Mutating a nanobody against Cas2

A tyrosine on a helix beside a β-sheet is the landmark of the surface considered here, on the CRISPR-associated endoribonuclease Cas2.

Target sequence: MNLIEPINKVFYIAVYDITNPKKLPKVLKTFRKYMNWVQNSAFEGYLTAKQYQSLKEKLSAIINKEKDSIIFYYAEEQKHIGKKIIGTEKNEITQFF

Starting nanobody (VHH): QVQLVESGGGLVQAGGSLRLSCAVSGRTFLFPSMGWFRQAPGKEREFVAGIDMIGGTTYVADSAKGRFTISRDNAKNSVYLQMDSLKPEDTALYYCAASRIIVIRGSLRESEIDYWGQGTQVTVSS

In silico complex, binder last:
Amino acid sequence: MNLIEPINKVFYIAVYDITNPKKLPKVLKTFRKYMNWVQNSAFEGYLTAKQYQSLKEKLSAIINKEKDSIIFYYAEEQKHIGKKIIGTEKNEITQFF
Amino acid sequence: QVQLVESGGGLVQAGGSLRLSCAVSGRTFLFPSMGWFRQAPGKEREFVAGIDMIGGTTYVADSAKGRFTISRDNAKNSVYLQMDSLKPEDTALYYCAASRIIVIRGSLRESEIDYWGQGTQVTVSS
Repeated sequence: MNLIEPINKVFYIAVYDITNPKKLPKVLKTFRKYMNWVQNSAFEGYLTAKQYQSLKEKLSAIINKEKDSIIFYYAEEQKHIGKKIIGTEKNEITQFF
Repeated sequence: QVQLVESGGGLVQAGGSLRLSCAVSGRTFLFPSMGWFRQAPGKEREFVAGIDMIGGTTYVADSAKGRFTISRDNAKNSVYLQMDSLKPEDTALYYCAASRIIVIRGSLRESEIDYWGQGTQVTVSS
């Protein structure tokens, strides 16, 4: 049917701006269960549709939708997103290659 | 060559119903966000309804809540807007919209839209 079903996972980049600093630790803990930390206010990783929906529901229960922002960018594969780093890469996994 | 093709607009009397359709052509993958905006003469284009094509969650603007329902058919790469209990103030050019992002806010802003349809006219007579 559609091409997304055969792949099972889609690559996401999530960025956020959480107004209430008291909520930030729970937002970060929730993100870390599903995605890889890239740098302050940014996560990335492959998610199934089920994982994506679960993450979105948990984040929606934590944030103030009137004041906070969470945006997901979506691509079929990580390689379809160009990435250029200026300065220090803060994702330690990449730094150990 | 992505194209969004709307259909289903027309003239209807107040209290009536219309169903708008939007099909995506030139792309085999789903956009994660799709929805409808409208523009009445002399007014800014405004969000009407949106749907998370992956998760199925829908969002409807306050002016249309309880009257309009957005739905999807991922097999046809299509979205639909069922408009019931139409009012003269619903008269507008209705645009299908697609985005490569998802925002938890639910509604989409014009700056977040990547592709627009040509629009289909809805006219509600009193």

Every structure and every effect on binding here is a computer prediction, and none has been measured. Residues are numbered sequentially along each chain, without an antibody numbering scheme. Each trial mutates the working design, meaning the best binder so far. At first this is the starting nanobody, which has no reliable placement on Cas2.

1. I101→T/I104→Y puts hydroxyl-bearing side chains at two CDR3 positions with no established contacts. Is the prediction better, worse or a tie? Worse. The binder still has no dependable position, so contacts cannot explain the decline.

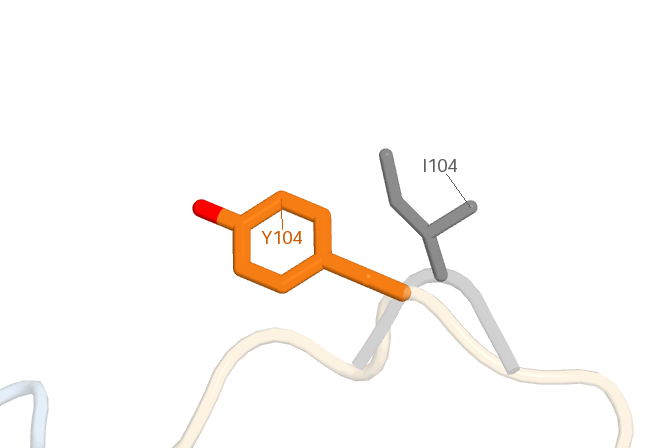
I104→Y, with the old binder laid onto the new pose, shows the old side chain in gray and the new in orange, while target residues, blue elsewhere, are too distant to draw. Each close-up shows one of several predicted models, with close polar atoms joined by dashes; a bond that most other predictions lack is treated as absent in the text.

2. How would predicted binding shift with I102→L/G106→S, also in the unplaced CDR3? It would probably strengthen greatly, and both mutations enter the working design. Binder L102 rests against target Y52 and forms a backbone hydrogen bond with target F72. Binder S106 pairs its backbone with that of target K65 and hydrogen-bonds to target E66. Leucine's shape may suit the tyrosine ring, and serine may steady the loop, but their contributions cannot be separated.

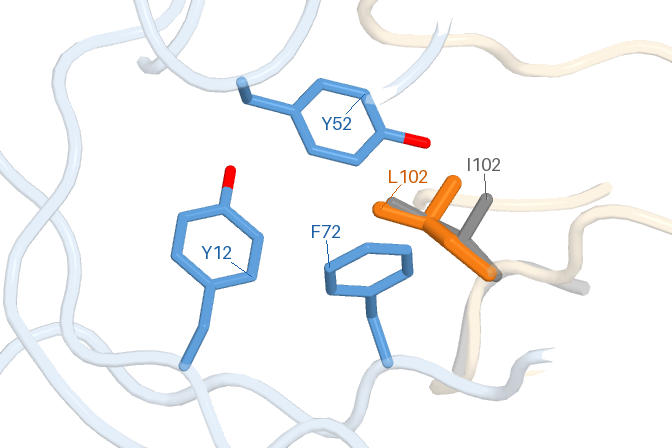
I102→L is shown with target Y12, Y52 and F72.

3. In CDR3, R100 grazes target Y74, while R105 lies against target S69 and hydrogen-bonds to it. Is R100→Q/R105→T neutral for binding? No, it is predicted to be very detrimental. The binder loses its defined position, perhaps through losing the S69 contact or two positive charges.

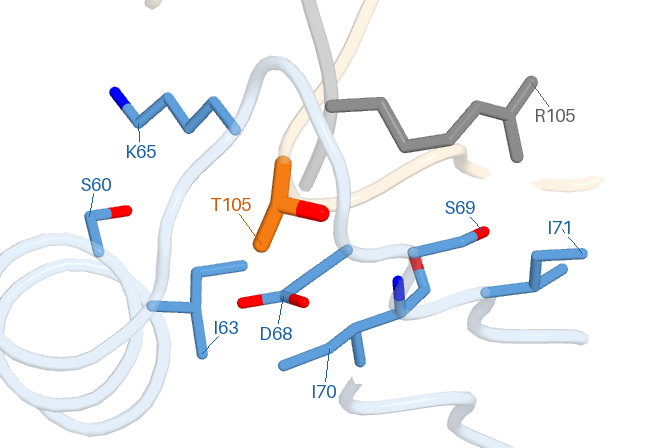
R105→T, laid onto the earlier pose, appears with target S60, I63, K65, D68, S69, I70 and I71.

4. Binder S106 hydrogen-bonds to target K65 and E66. True or false: S106→H changes binding very little. False; predicted binding deteriorates sharply, and no credible complex remains. A ring may be too bulky where the two backbones meet.

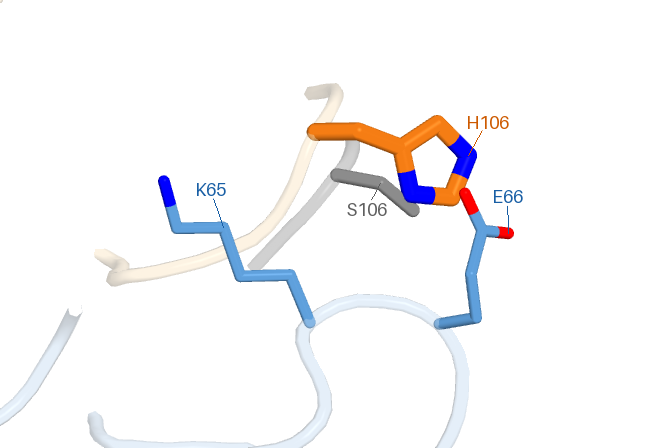
S106→H is shown beside target K65 and E66.

5. S106→F replaces the same serine, the partner of target K65 and E66, with a nonpolar ring. Better, worse or a tie? Far worse, by prediction, with no settled placement. Phenylalanine's side chain cannot replace a hydroxyl's hydrogen bonds, and together with histidine it suggests that this position needs something small.

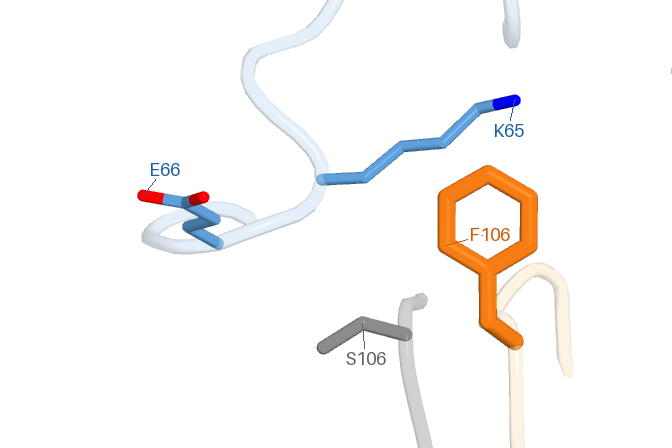
S106→F is shown beside target K65 and E66.

6. Binder R100 brushes target Y74, and binder L102 meets target Y52 and F72. How would binding shift with R100→K/L102→Y? It is expected to weaken greatly, and the binder's position becomes uncertain. Since lysine keeps the charge, crowding by the new tyrosine is plausible, though neither mutation is tested alone.

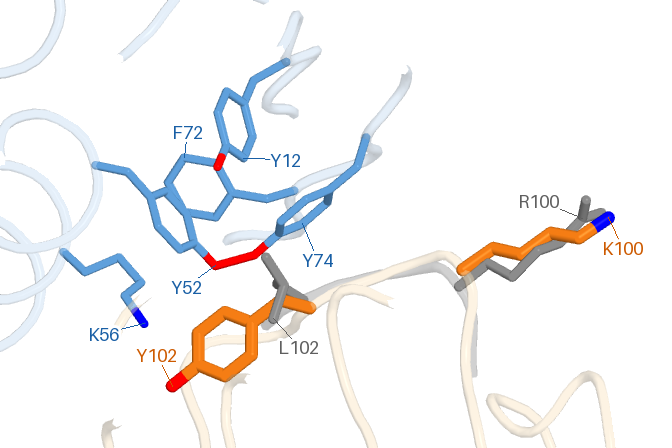
R100→K/L102→Y appears with target Y12, Y52, K56, F72 and Y74.

7. D52 in CDR2 leans on and hydrogen-bonds to target Y52, and forms a salt bridge with target K56. Binder I104 nestles among target K56, L59, S60, I63, K65, I70 and F72. Is D52→L/I104→L neutral? No, it is computed to be highly detrimental, leaving no trustworthy arrangement. Leucine cannot make aspartate's polar bonds, and its branching may fit the pocket less well than isoleucine's.

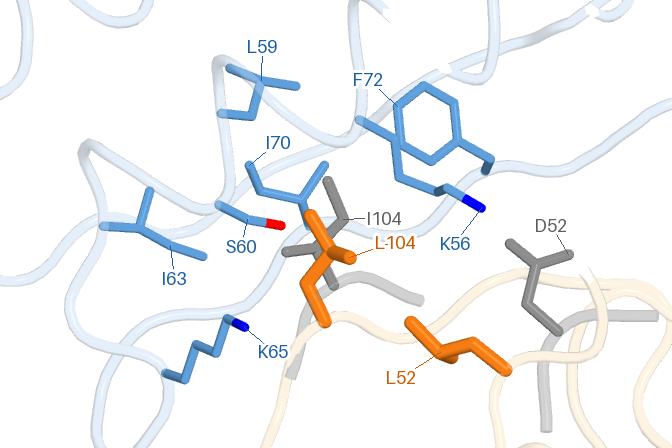
D52→L/I104→L appears with target K56, L59, S60, I63, K65, I70 and F72.

8. G55 in CDR2 only skims target Q53. True or false: G55→L changes binding very little. False; predicted binding improves greatly, and the mutation joins the working design. Binder L55 lies against target Y52 and Q53, although binder T57 stops leaning on target K56. Leucine probably covers helix surface that glycine leaves bare.

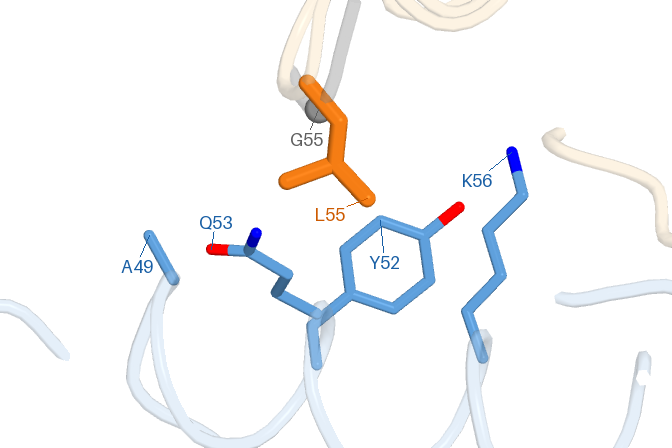
G55→L is shown with target A49, Y52, Q53 and K56.

9. P32 in CDR1 rests on target Y74, which binder R100 just reaches. Is P32→L/R100→Q better, worse or a tie? The prediction is far worse, with no reliable docking. Losing proline's rigidity or arginine's charge may unsettle the loops.

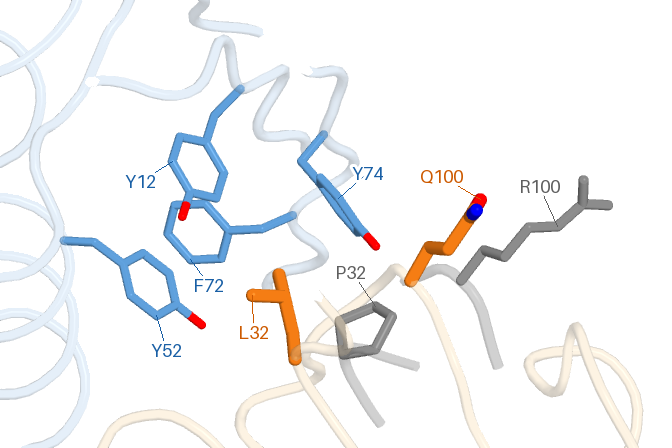
P32→L/R100→Q appears with target Y12, Y52, F72 and Y74.

10. Binder D52 bonds to target Y52 and K56, while binder R100 grazes target Y74. How would binding respond to D52→A/R100→H? It is predicted to weaken severely, and the complex becomes ill-defined. Alanine forfeits the salt bridge and hydrogen bond, a likely cost, although histidine may contribute too.

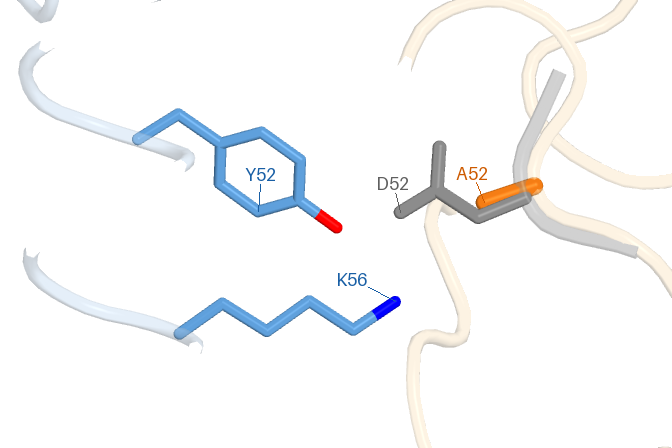
D52→A, laid onto the earlier pose, appears with target Y52 and K56.

11. In CDR3, I101 sits against target I71 and Y73, and V103 lightly contacts target K56, I70 and I71. Is I101→L/V103→W neutral? No, the computed effect is very detrimental, and no clear placement survives. Tryptophan's bulk or the loss of two strand-favoring, β-branched residues may disturb pairing with the target strand.

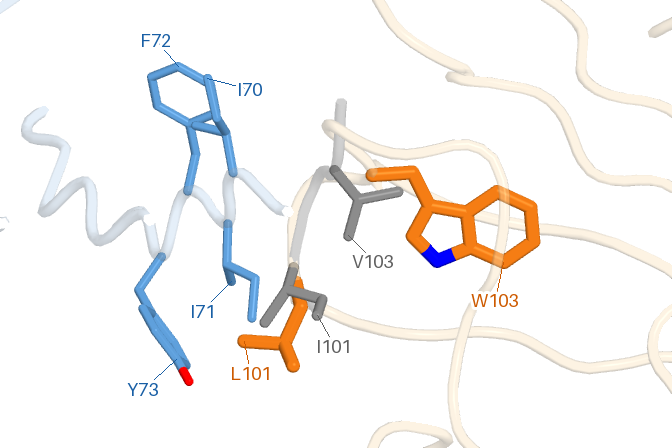
I101→L/V103→W, laid onto the earlier pose, appears with target I70, I71, F72 and Y73.

12. Binder P32 lies on target Y74, and binder I104 fills the pocket between the target's helix and strand. True or false: P32→L/I104→F changes binding very little. False; modelled binding deteriorates steeply, with no dependable fit. Phenylalanine may overfill the pocket, but the proline mutation, shared with trial 9, could also be responsible.

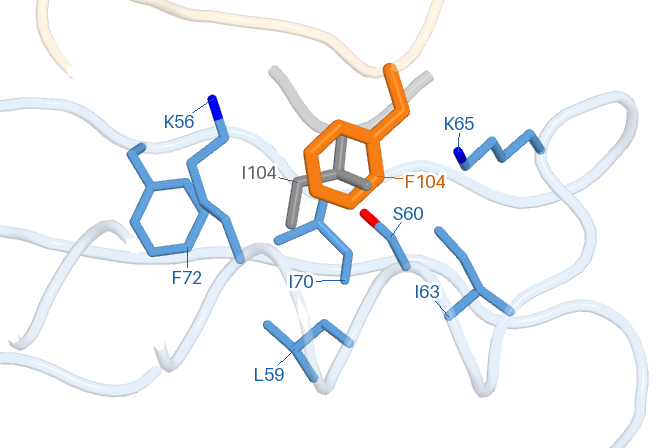
I104→F is shown with target K56, L59, S60, I63, K65, I70 and F72.

13. R109 in CDR3 makes only glancing contact with target S69. Does R109→S come out better, worse or tied? Far worse, in the prediction. Binder S109 has no lasting target contact, but so small a loss does not explain so large a drop.

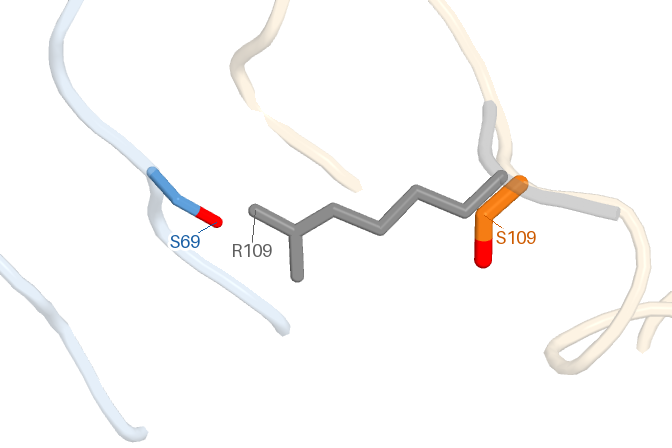
R109→S is shown with target S69.

14. Neither S33 nor M34 in CDR1 consistently touches the target. How would binding shift with S33→N/M34→P? It is expected to strengthen, and the working design takes both mutations. Binder N33 hydrogen-bonds to target Y74, while P34 makes no steady contact. Binder L30 now settles against target Y74 and A75, and binder D52 against target Y52. Binder P32 loses its packing with target Y74, and binder T57 its hydrogen bond to target K56. Asparagine's longer reach, a loop reshaped by proline, or both may account for the gain.

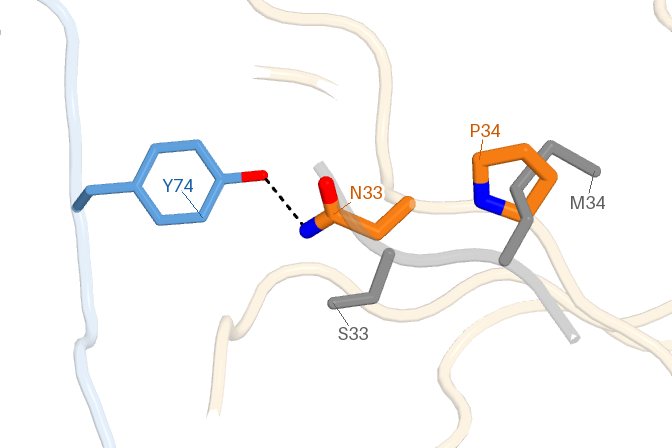
S33→N/M34→P is shown with target Y74.

15. Binder L55 covers target Y52 and Q53, and binder L102 lies against target Y52 and Y74. Is L55→E/L102→A neutral? No, it is predicted to be strongly detrimental, and the binder cannot be placed with confidence. Introducing a charge and shortening a side chain probably strips nonpolar cover from target Y52.

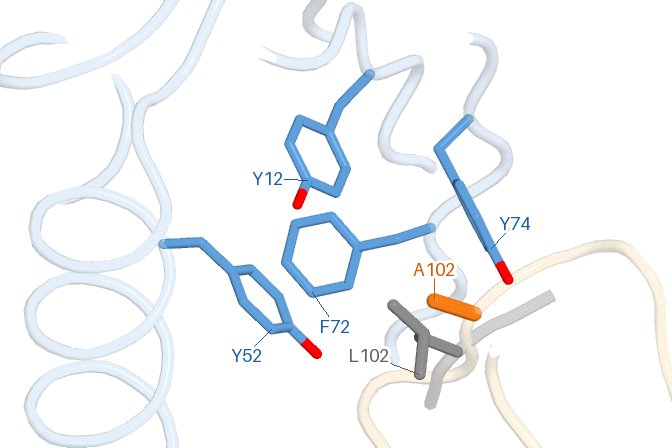
L102→A, laid onto the earlier pose, appears with target Y12, Y52, F72 and Y74.

16. In CDR1, L30 contacts target I7, Y74 and A75, while F31 brushes target L3 and Y74. True or false: L30→K/F31→S changes binding very little. False; computed binding deteriorates greatly. Binder S31 gains a backbone hydrogen bond to target Y74, but K30 finds no steady partner, and binder I54 loses its contact with target A49. The new bond apparently cannot repay the lost hydrophobic packing.

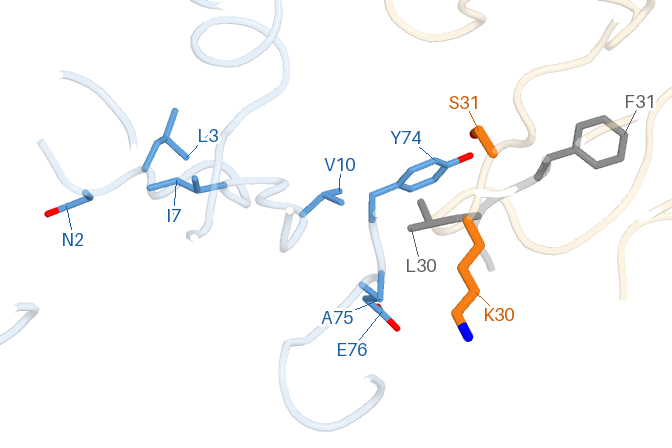
L30→K/F31→S appears with target N2, L3, I7, V10, Y74, A75 and E76.

17. Binder D52 and L55 both touch target Y52, and reach target K56 and Q53 respectively. Is D52→G/L55→N better, worse or a tie? Far worse is the prediction, with no convincing complex. Removing both a salt bridge and a nonpolar contact likely loosens CDR2 from the helix.

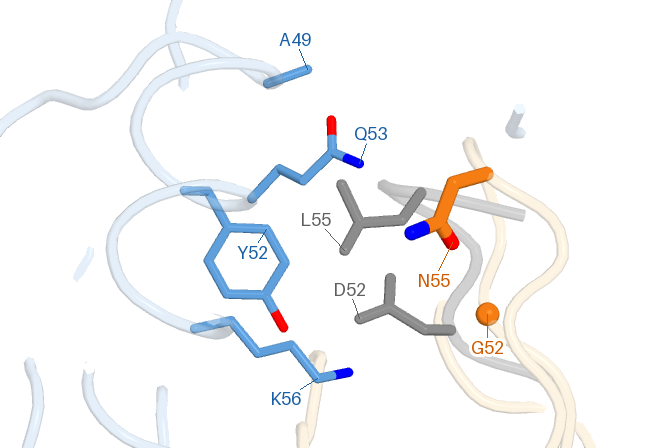
D52→G/L55→N, laid onto the earlier pose, appears with target A49, Y52, Q53 and K56.

18. M53 in CDR2 just reaches target M1, and binder I101 rests on target I71 and Y73. How would binding shift with M53→W/I101→V? It is predicted to weaken greatly. Binder W53 meets target I4, and binder V101 keeps isoleucine's partners. Binder F31 gains a backbone hydrogen bond to target Y74, and binder D62 no longer sits near the like-charged target E66. These seemingly favorable contacts do not explain the result.

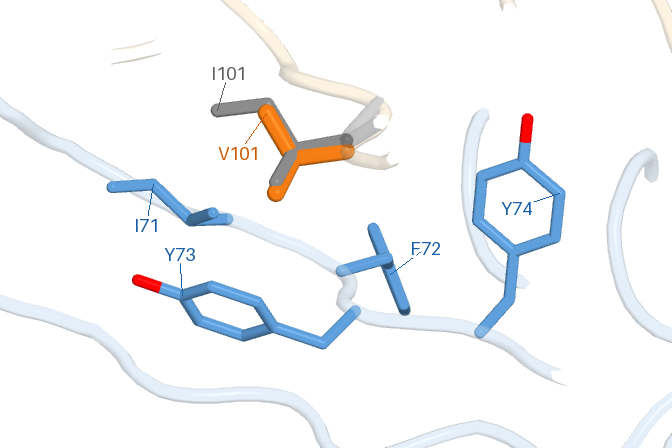
I101→V is shown with target I71, F72, Y73 and Y74.

The best design overall comes from trial 14 and carries S33→N/M34→P/G55→L/I102→L/G106→S. Its interface is confidently modelled, and it is predicted to bind far better than the start.

Final sequence: QVQLVESGGGLVQAGGSLRLSCAVSGRTFLFPNPGWFRQAPGKEREFVAGIDMILGTTYVADSAKGRFTISRDNAKNSVYLQMDSLKPEDTALYYCAASRILVIRSSLRESEIDYWGQGTQVTVSS

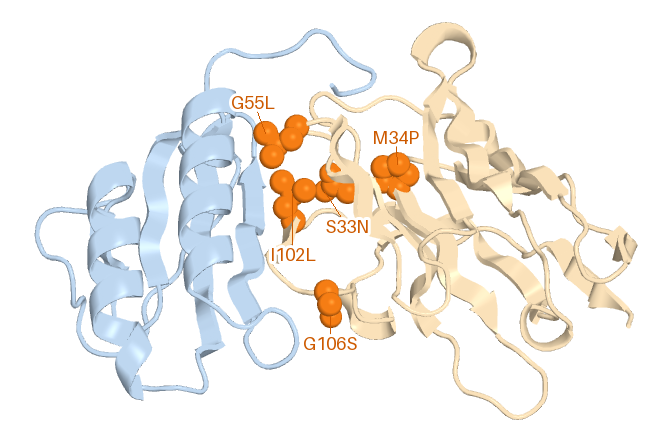
The final complex shows the target in pale blue and the binder in pale orange, with side chains that differ from the start as orange spheres.

Against this target, the predictions favor a CDR3 whose backbone at positions 102, 104 and 106 pairs with target F72, I70 and K65. Its side chains are best kept aliphatic from 101 to 104, with leucine at 102 against target Y52 and Y74, and isoleucine at 104 in the pocket between helix and strand. Binder R105 bonds to target S69, and a small, polar serine at 106 suits target E66.

On the target helix, they favor aspartate at binder position 52, facing target Y52 and K56, supported by the binder's nonpolar I54 and L55. In CDR1, they favor hydrophobic F29 and L30 near target I7, with N33, introduced alongside P34, bonding to target Y74.

The clearest things to avoid are bulky rings at binder position 106 and serine in place of R109. Paired mutations also suggest, less certainly, avoiding aromatics at binder positions 102 to 104, polar replacements for L30 or L55, and the loss of D52, P32 or R100.